Scientist: This site on a FAS1 domain-containing protein mixes greasy side chains with charged residues and exposed loop backbone. How does a minibinder cover the first without stranding the polar groups away from water?

The target is: MTDTLKQPDRPLTIFAPTNQAFQKNPVSAQLLQPQNKEKLARVLKYHTIASLVTPEDVDRGTIKTVEGSTVKISVTPEGVVINDKIKTVKPSIEASNGVIVRIDNLLLPPDFGNW

The starting binder is: SEEYEKYLFKEINDEELRKGLQELKPQFIRAIFGEPDNLKMAEIVVDVLLDIIRDYLLEQAKDPNVDMIKVDPDGNPVFRVKDGRIYRIRPKNQ

Predicted complex (target, then binder):
């Protein structure tokens, strides 16, 4: 029964704004400027979850990101809402050891305004 | 164990990890953006994401209890983190 190469230990989930959502958000244009590489990296870490979502995470309604801050996850009849505002866009794409979850806007860490 | 026999495992350092991840850049661009209208933007974003993945794998390698396999966007094994070391995985006949 043991197929060790088929059992990755640490799935990775990336919340990926649609091309339109990413390109149309004026914050995206700011982040893509060369002087903002560290800010871009921190925002992209906020889009990344490096571990399995546990039942405890679902019950709590929050998930820790690679950036260190959490995202709030709410399940509705229409789909999943992140941080009370950002909606998933179907279909999701499974790639590598995780899932690419398409979203309709850019995720910004809670302290983004203080950067 | 027969599945391991069809792969070559080479221990790699940080720079070799960076280069190996950069080899996957076209696959990540396709997986995340499909056929992007703005290829330069897609490359900038994916370069940063690959650095995030590199840092993640290096951090996982600090834990001697971690044994994990990272696959590329097409599902092929490409890296292993085991016993505090990182390995590049390649098929024997490729």

Colleague: All structures and binding outcomes here are computed predictions, not measurements. Initially, the binder's third helix lies across target F22, L32, L40 and L44, while its second helix and second strand make backbone hydrogen bonds. Each mutant is compared with its parent, the best design so far.

Scientist: Any binding penalty from E3→R, Y4→K, F33→V and P73→A?

Colleague: Yes, a large predicted penalty. In the parent, Y4 hydrogen-bonds to target T4 and F33 rests against target N19, while the other two make only glancing contact. Losing the rings may matter, but the mutant cannot be placed reliably, so the cause stays open.

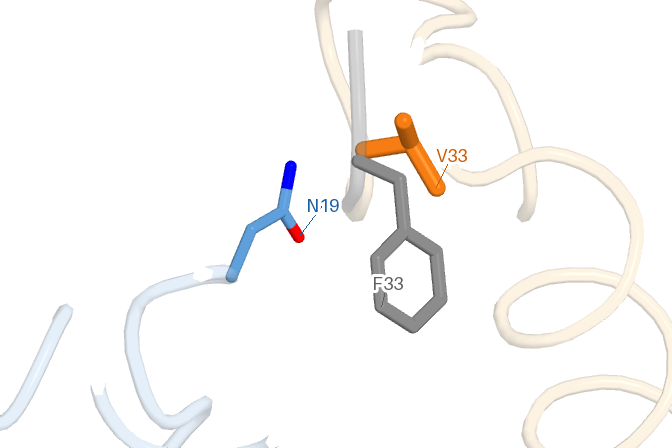
F33→V beside target N19, with the old side chain gray, the new one orange and the target's residues blue. The close-ups each come from a single predicted structure, whose polar contacts are dashed; a bond that most other predictions lack is treated as absent in the text.

Scientist: Do Y4→L, V71→T and P73→I make this a weaker binder?

Colleague: Yes, predicted to be far weaker, with no dependable binding geometry. Leucine lacks the hydroxyl of binder Y4, and threonine adds polarity where V71 meets target S96 and N97. No single replacement can be blamed.

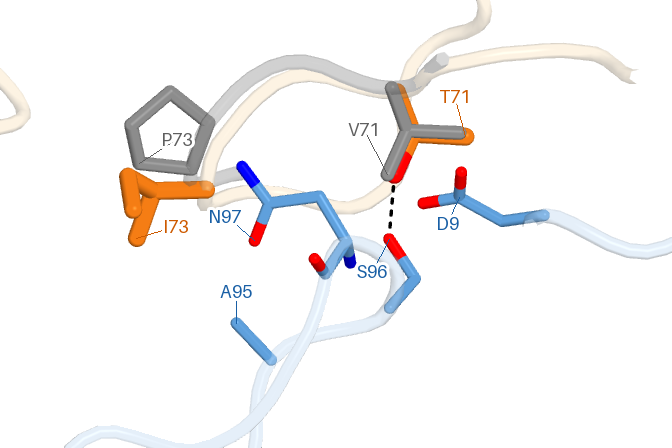
V71→T and P73→I with target D9, A95, S96 and N97.

Scientist: Tag the L49→V mutant: better, worse or tie.

Colleague: Worse, by a wide predicted margin. L49, on the third helix, touches target L44 in the parent, and the mutant finds no clear placement. Shorter, beta-branched valine probably fills that space poorly.

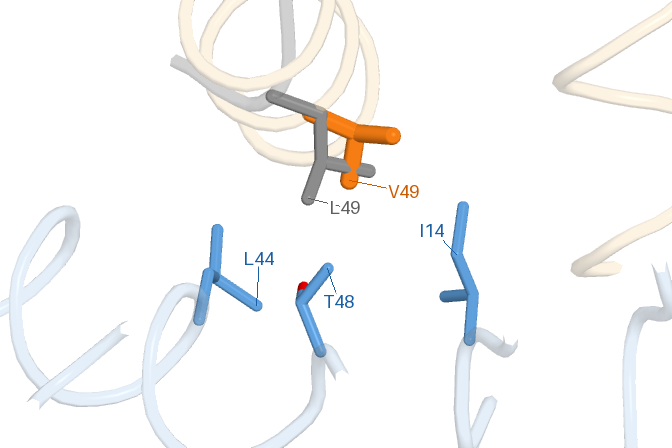
L49→V with target I14, L44 and T48.

Scientist: With V48→K, M68→F and K70→F, does the mutant bind more tightly than the parent?

Colleague: No, predicted binding is weaker. K48 keeps valine's contacts with target L40, A41 and L44, but a charge there is plausibly costly. Binder position 68 loses target R10, F70 only grazes target L12, and binder L49 moves from target L44 to I14.

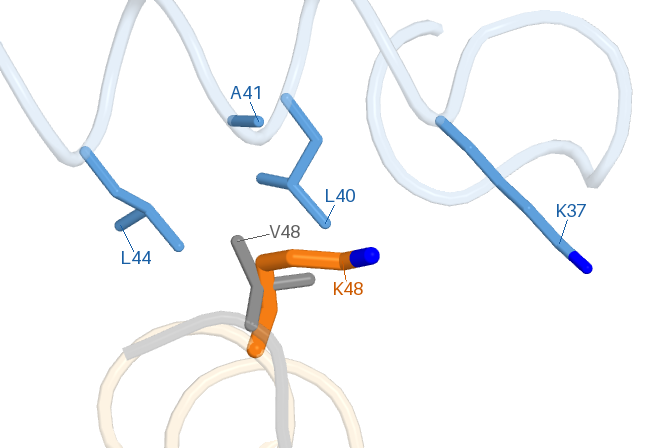
V48→K with target K37, L40, A41 and L44.

Scientist: Any penalty from V48→L, I52→F and V71→T?

Colleague: Yes, a heavy one in the prediction, which gives no trustworthy complex. Binder V48 and I52 flank target L44, so larger residues may crowd it, though the threonine near target S96 could also contribute.

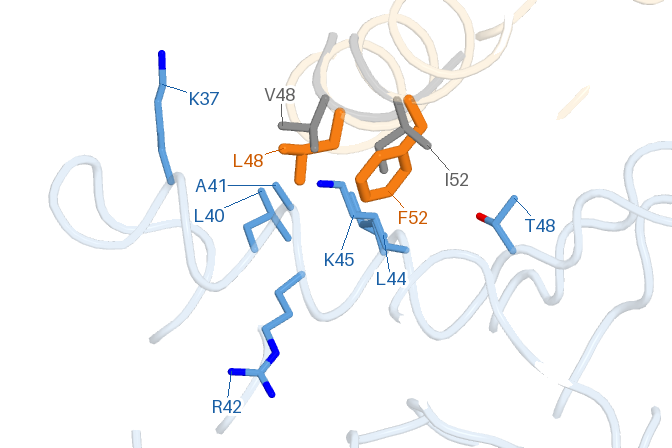
I52→F and V48→L, laid onto the parent's pose, with target L40, A41, L44 and K45.

Scientist: Do M68→F, K70→F and D72→H weaken binding?

Colleague: No, they are predicted to strengthen it, and this becomes the parent. On the second strand, position 68 trades target R10 for P11, and F70 settles against target L12. H72 loses aspartate's backbone bond to target S96. The rings plausibly suit their nonpolar neighbors, but both also appear in the weaker V48→K mutant, so context matters.

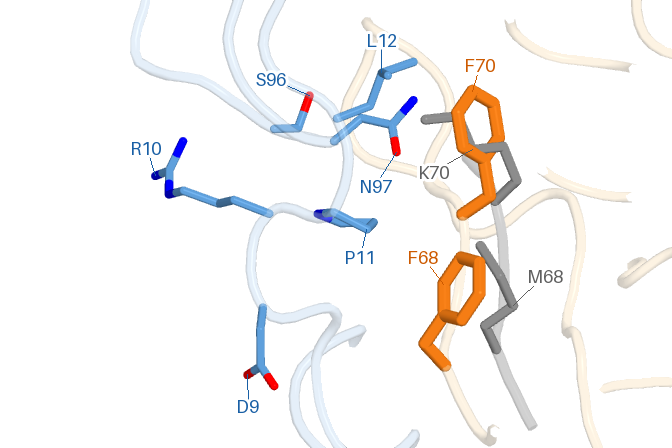
K70→F and M68→F with target R10, P11, L12 and N97.

Scientist: Better, worse or tie for V71→K?

Colleague: A predicted tie, so the parent stays. Lysine keeps the backbone bond to target N97 and leans on target S96 instead, while binder F70 leaves target L12. A backbone bond can presumably tolerate different side chains.

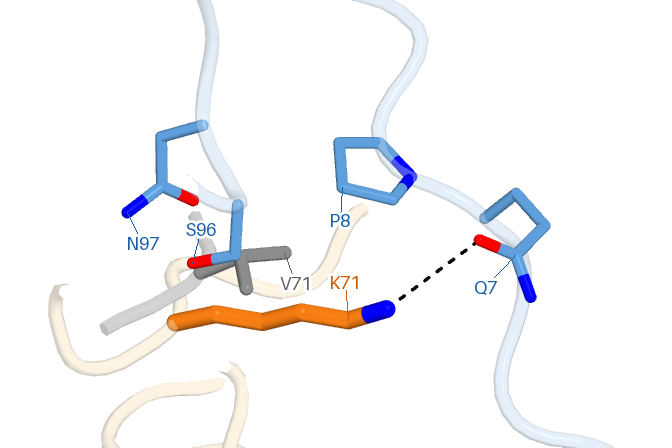
V71→K with target Q7, P8, S96 and N97.

Scientist: Do V45→G, L49→A, F70→W and H72→F give tighter binding?

Colleague: No, expected binding is far weaker, and the placement is uncertain. Binder V45 and L49 cover target F22 and L44 between them. Trimming both probably leaves a hollow, and glycine tends to destabilize helices. The effect of the larger rings cannot be separated out.

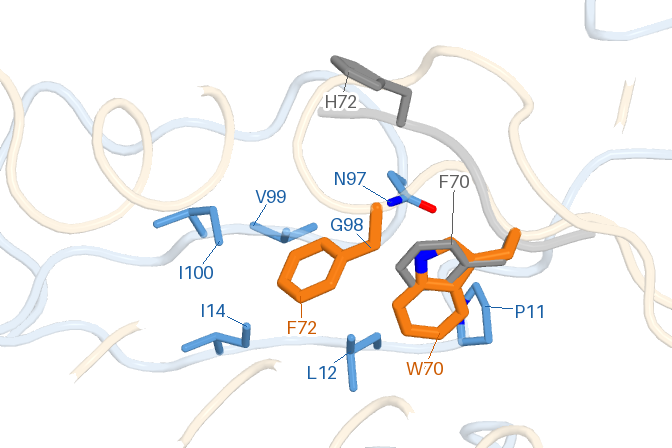
F70→W and H72→F, laid onto the parent's pose, with target L12, I14, N97 and I100.

Scientist: Any penalty from I53→T?

Colleague: Yes, a large computed one. Both side chains reach target L12 from the third helix, though binder F70 loses that residue. Since the V71→K tie shares that loss, a hydroxyl in a greasy spot is the likelier cause.

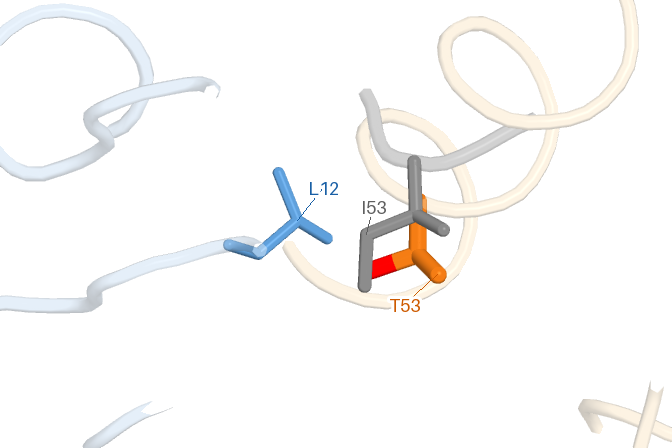
I53→T beside target L12.

Scientist: Do Y7→F, F33→S and P77→F make a weaker binder?

Colleague: Yes, a much weaker one is predicted, without a credible bound arrangement. In the parent, Y7 contacts target L5, F33 skims target N19, and P77 has no lasting partner. These contacts hardly explain such a drop.

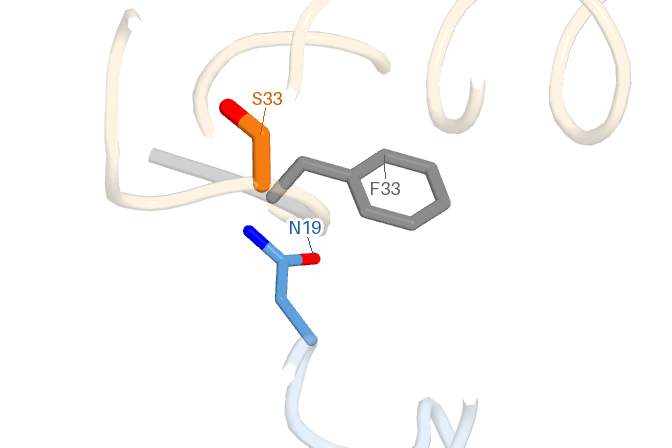
F33→S beside target N19.

Scientist: How would you tag F33→Y?

Colleague: A tie, as modelled, so it is not kept. Tyrosine lies more fully against target T18 and N19, but the binder shifts, losing its I32 bond to target R102 and its F70 contact with target L12. Gains and losses may cancel.

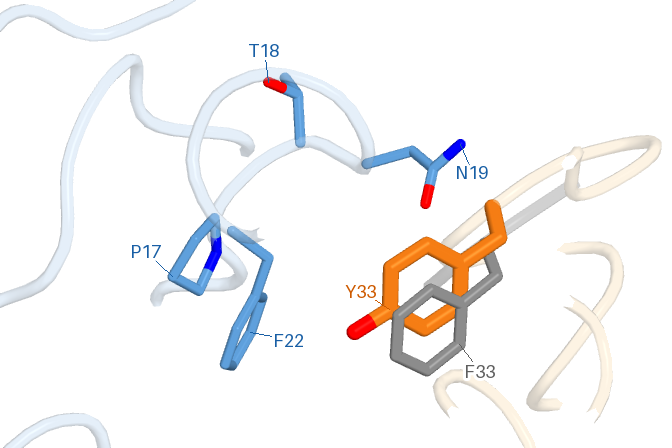
F33→Y with target P17, T18, N19 and F22.

Scientist: Does the mutant with E3→T, K6→I, E35→K and L49→I bind more tightly?

Colleague: No, predicted binding is far weaker, although I6 reaches target T2, K35 bonds to target N19, and binder Q60 bonds to target R10. I49 only brushes target I14 and L44. As with valine, beta-branching may fit badly there, but this mutant does not isolate it.

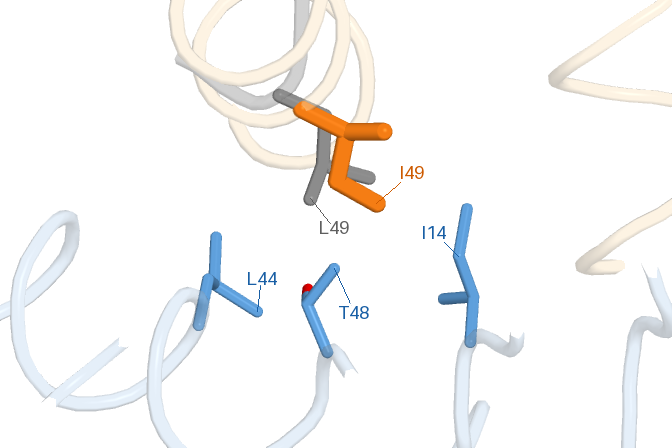
L49→I with target I14, L44 and T48.

Scientist: Any penalty from N38→Q, V46→I, Y56→Q and V71→K?

Colleague: None; it's a predicted bonus, and all four carry forward. On the third helix, Q56 gives up tyrosine's bond to the backbone of target A50 and lies against target L12 and V66. K71 meets target S96, and binder L49 moves from target L44 to I14. Q38 and I46 make no consistent contact. V71→K ties alone, suggesting the others contribute, but which is unclear.

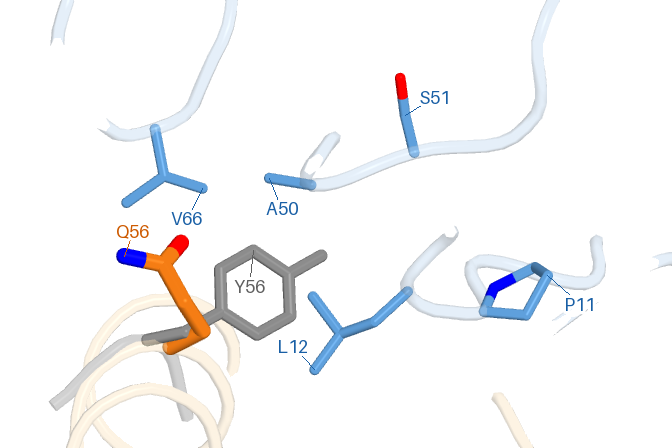
Y56→Q with target L12, A50 and V66.

Scientist: Does I32→N weaken binding?

Colleague: Yes, severely in the prediction. This second-helix position keeps its backbone bond to target R102 and its contact with target A16, but loses target I100. Polar asparagine is probably a poor cover for that hydrophobic patch.

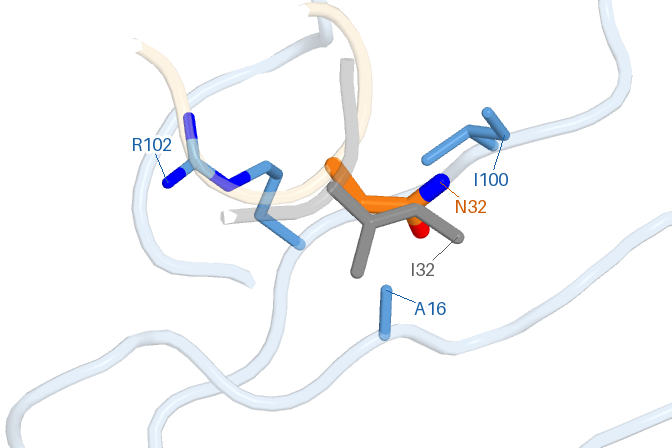
I32→N with target A16, I100 and R102.

Scientist: Better, worse or tie for P73→W?

Colleague: A computed tie, and proline stays. Tryptophan extends from the loop onto target A95 and I100, which proline scarcely reaches, and binder I69 gains a backbone bond with target P8. The contacts don't explain why no benefit follows.

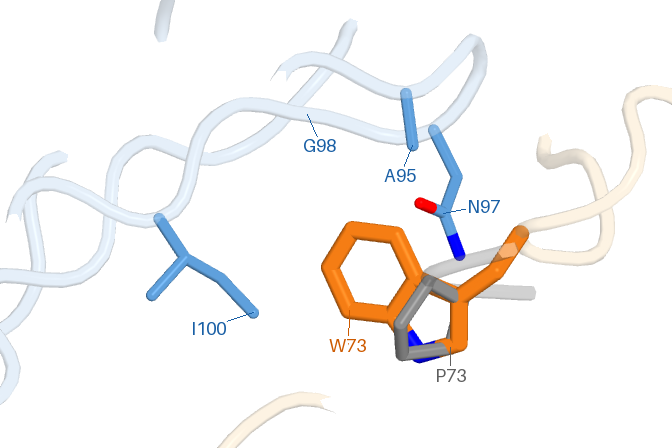
P73→W with target A95, N97, G98 and I100.

Scientist: Does the A31→Q mutant bind more tightly than the parent?

Colleague: Yes, it is predicted to, and it is kept. Alanine on the second helix hardly reaches target I100, whereas glutamine rests against it. The binder shifts, its H72 gaining a backbone bond to target S96 and its I53 leaving target L12. The benefit may come from the longer reach, the repositioning or both.

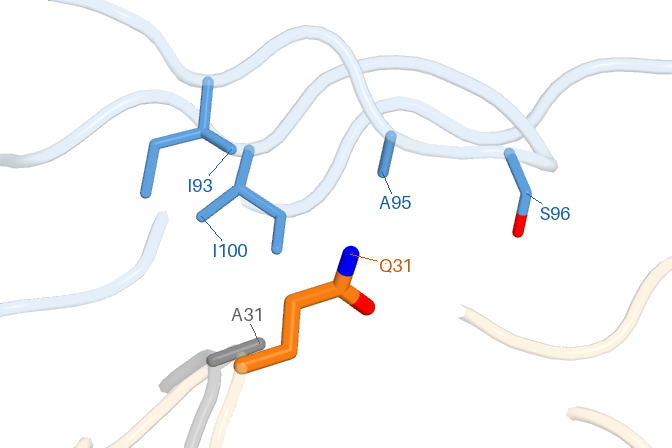
A31→Q with target I93, A95, S96 and I100.

Scientist: Which design is best overall?

Colleague: That one, carrying A31→Q, N38→Q, V46→I, Y56→Q, M68→F, K70→F, V71→K and D72→H. It is predicted to bind far better than the start, with a confidently modelled interface.

Its sequence is: SEEYEKYLFKEINDEELRKGLQELKPQFIRQIFGEPDQLKMAEIVIDVLLDIIRDQLLEQAKDPNVDFIFKHPDGNPVFRVKDGRIYRIRPKNQ

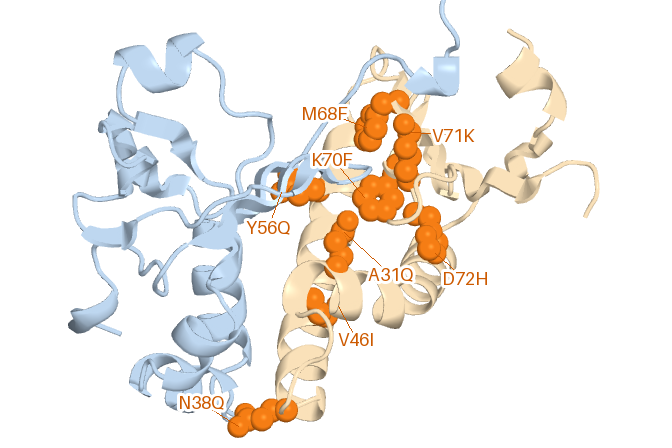
The whole final complex, target pale blue and binder pale orange, with side chains that differ from the start as orange spheres.

Scientist: So what does this target want from a binder?

Colleague: The predictions favor a hydrophobic helix face, binder M41, I44, V45, V48, L49 and I52, over target I14, F22, L32, L40 and L44. Single replacements support leucine at binder position 49, isoleucine at 32 and 53, and glutamine at 31, reaching target I100. Either phenylalanine or tyrosine serves at binder position 33. Binder Q56, F68 and F70 are favored only as parts of combinations. Around this core, binder positions 32, 33, 71 and 72 make backbone hydrogen bonds with target R102, N19, N97 and S96, respectively.

The predictions disfavor polar replacements at binder positions 32 and 53, and shortening or beta-branching at 49. Less certainly, they argue against charge at 48, extra bulk at 48 and 52, glycine at 45, and losing the rings at 4 and 33. Added contacts alone do not guarantee better predicted binding.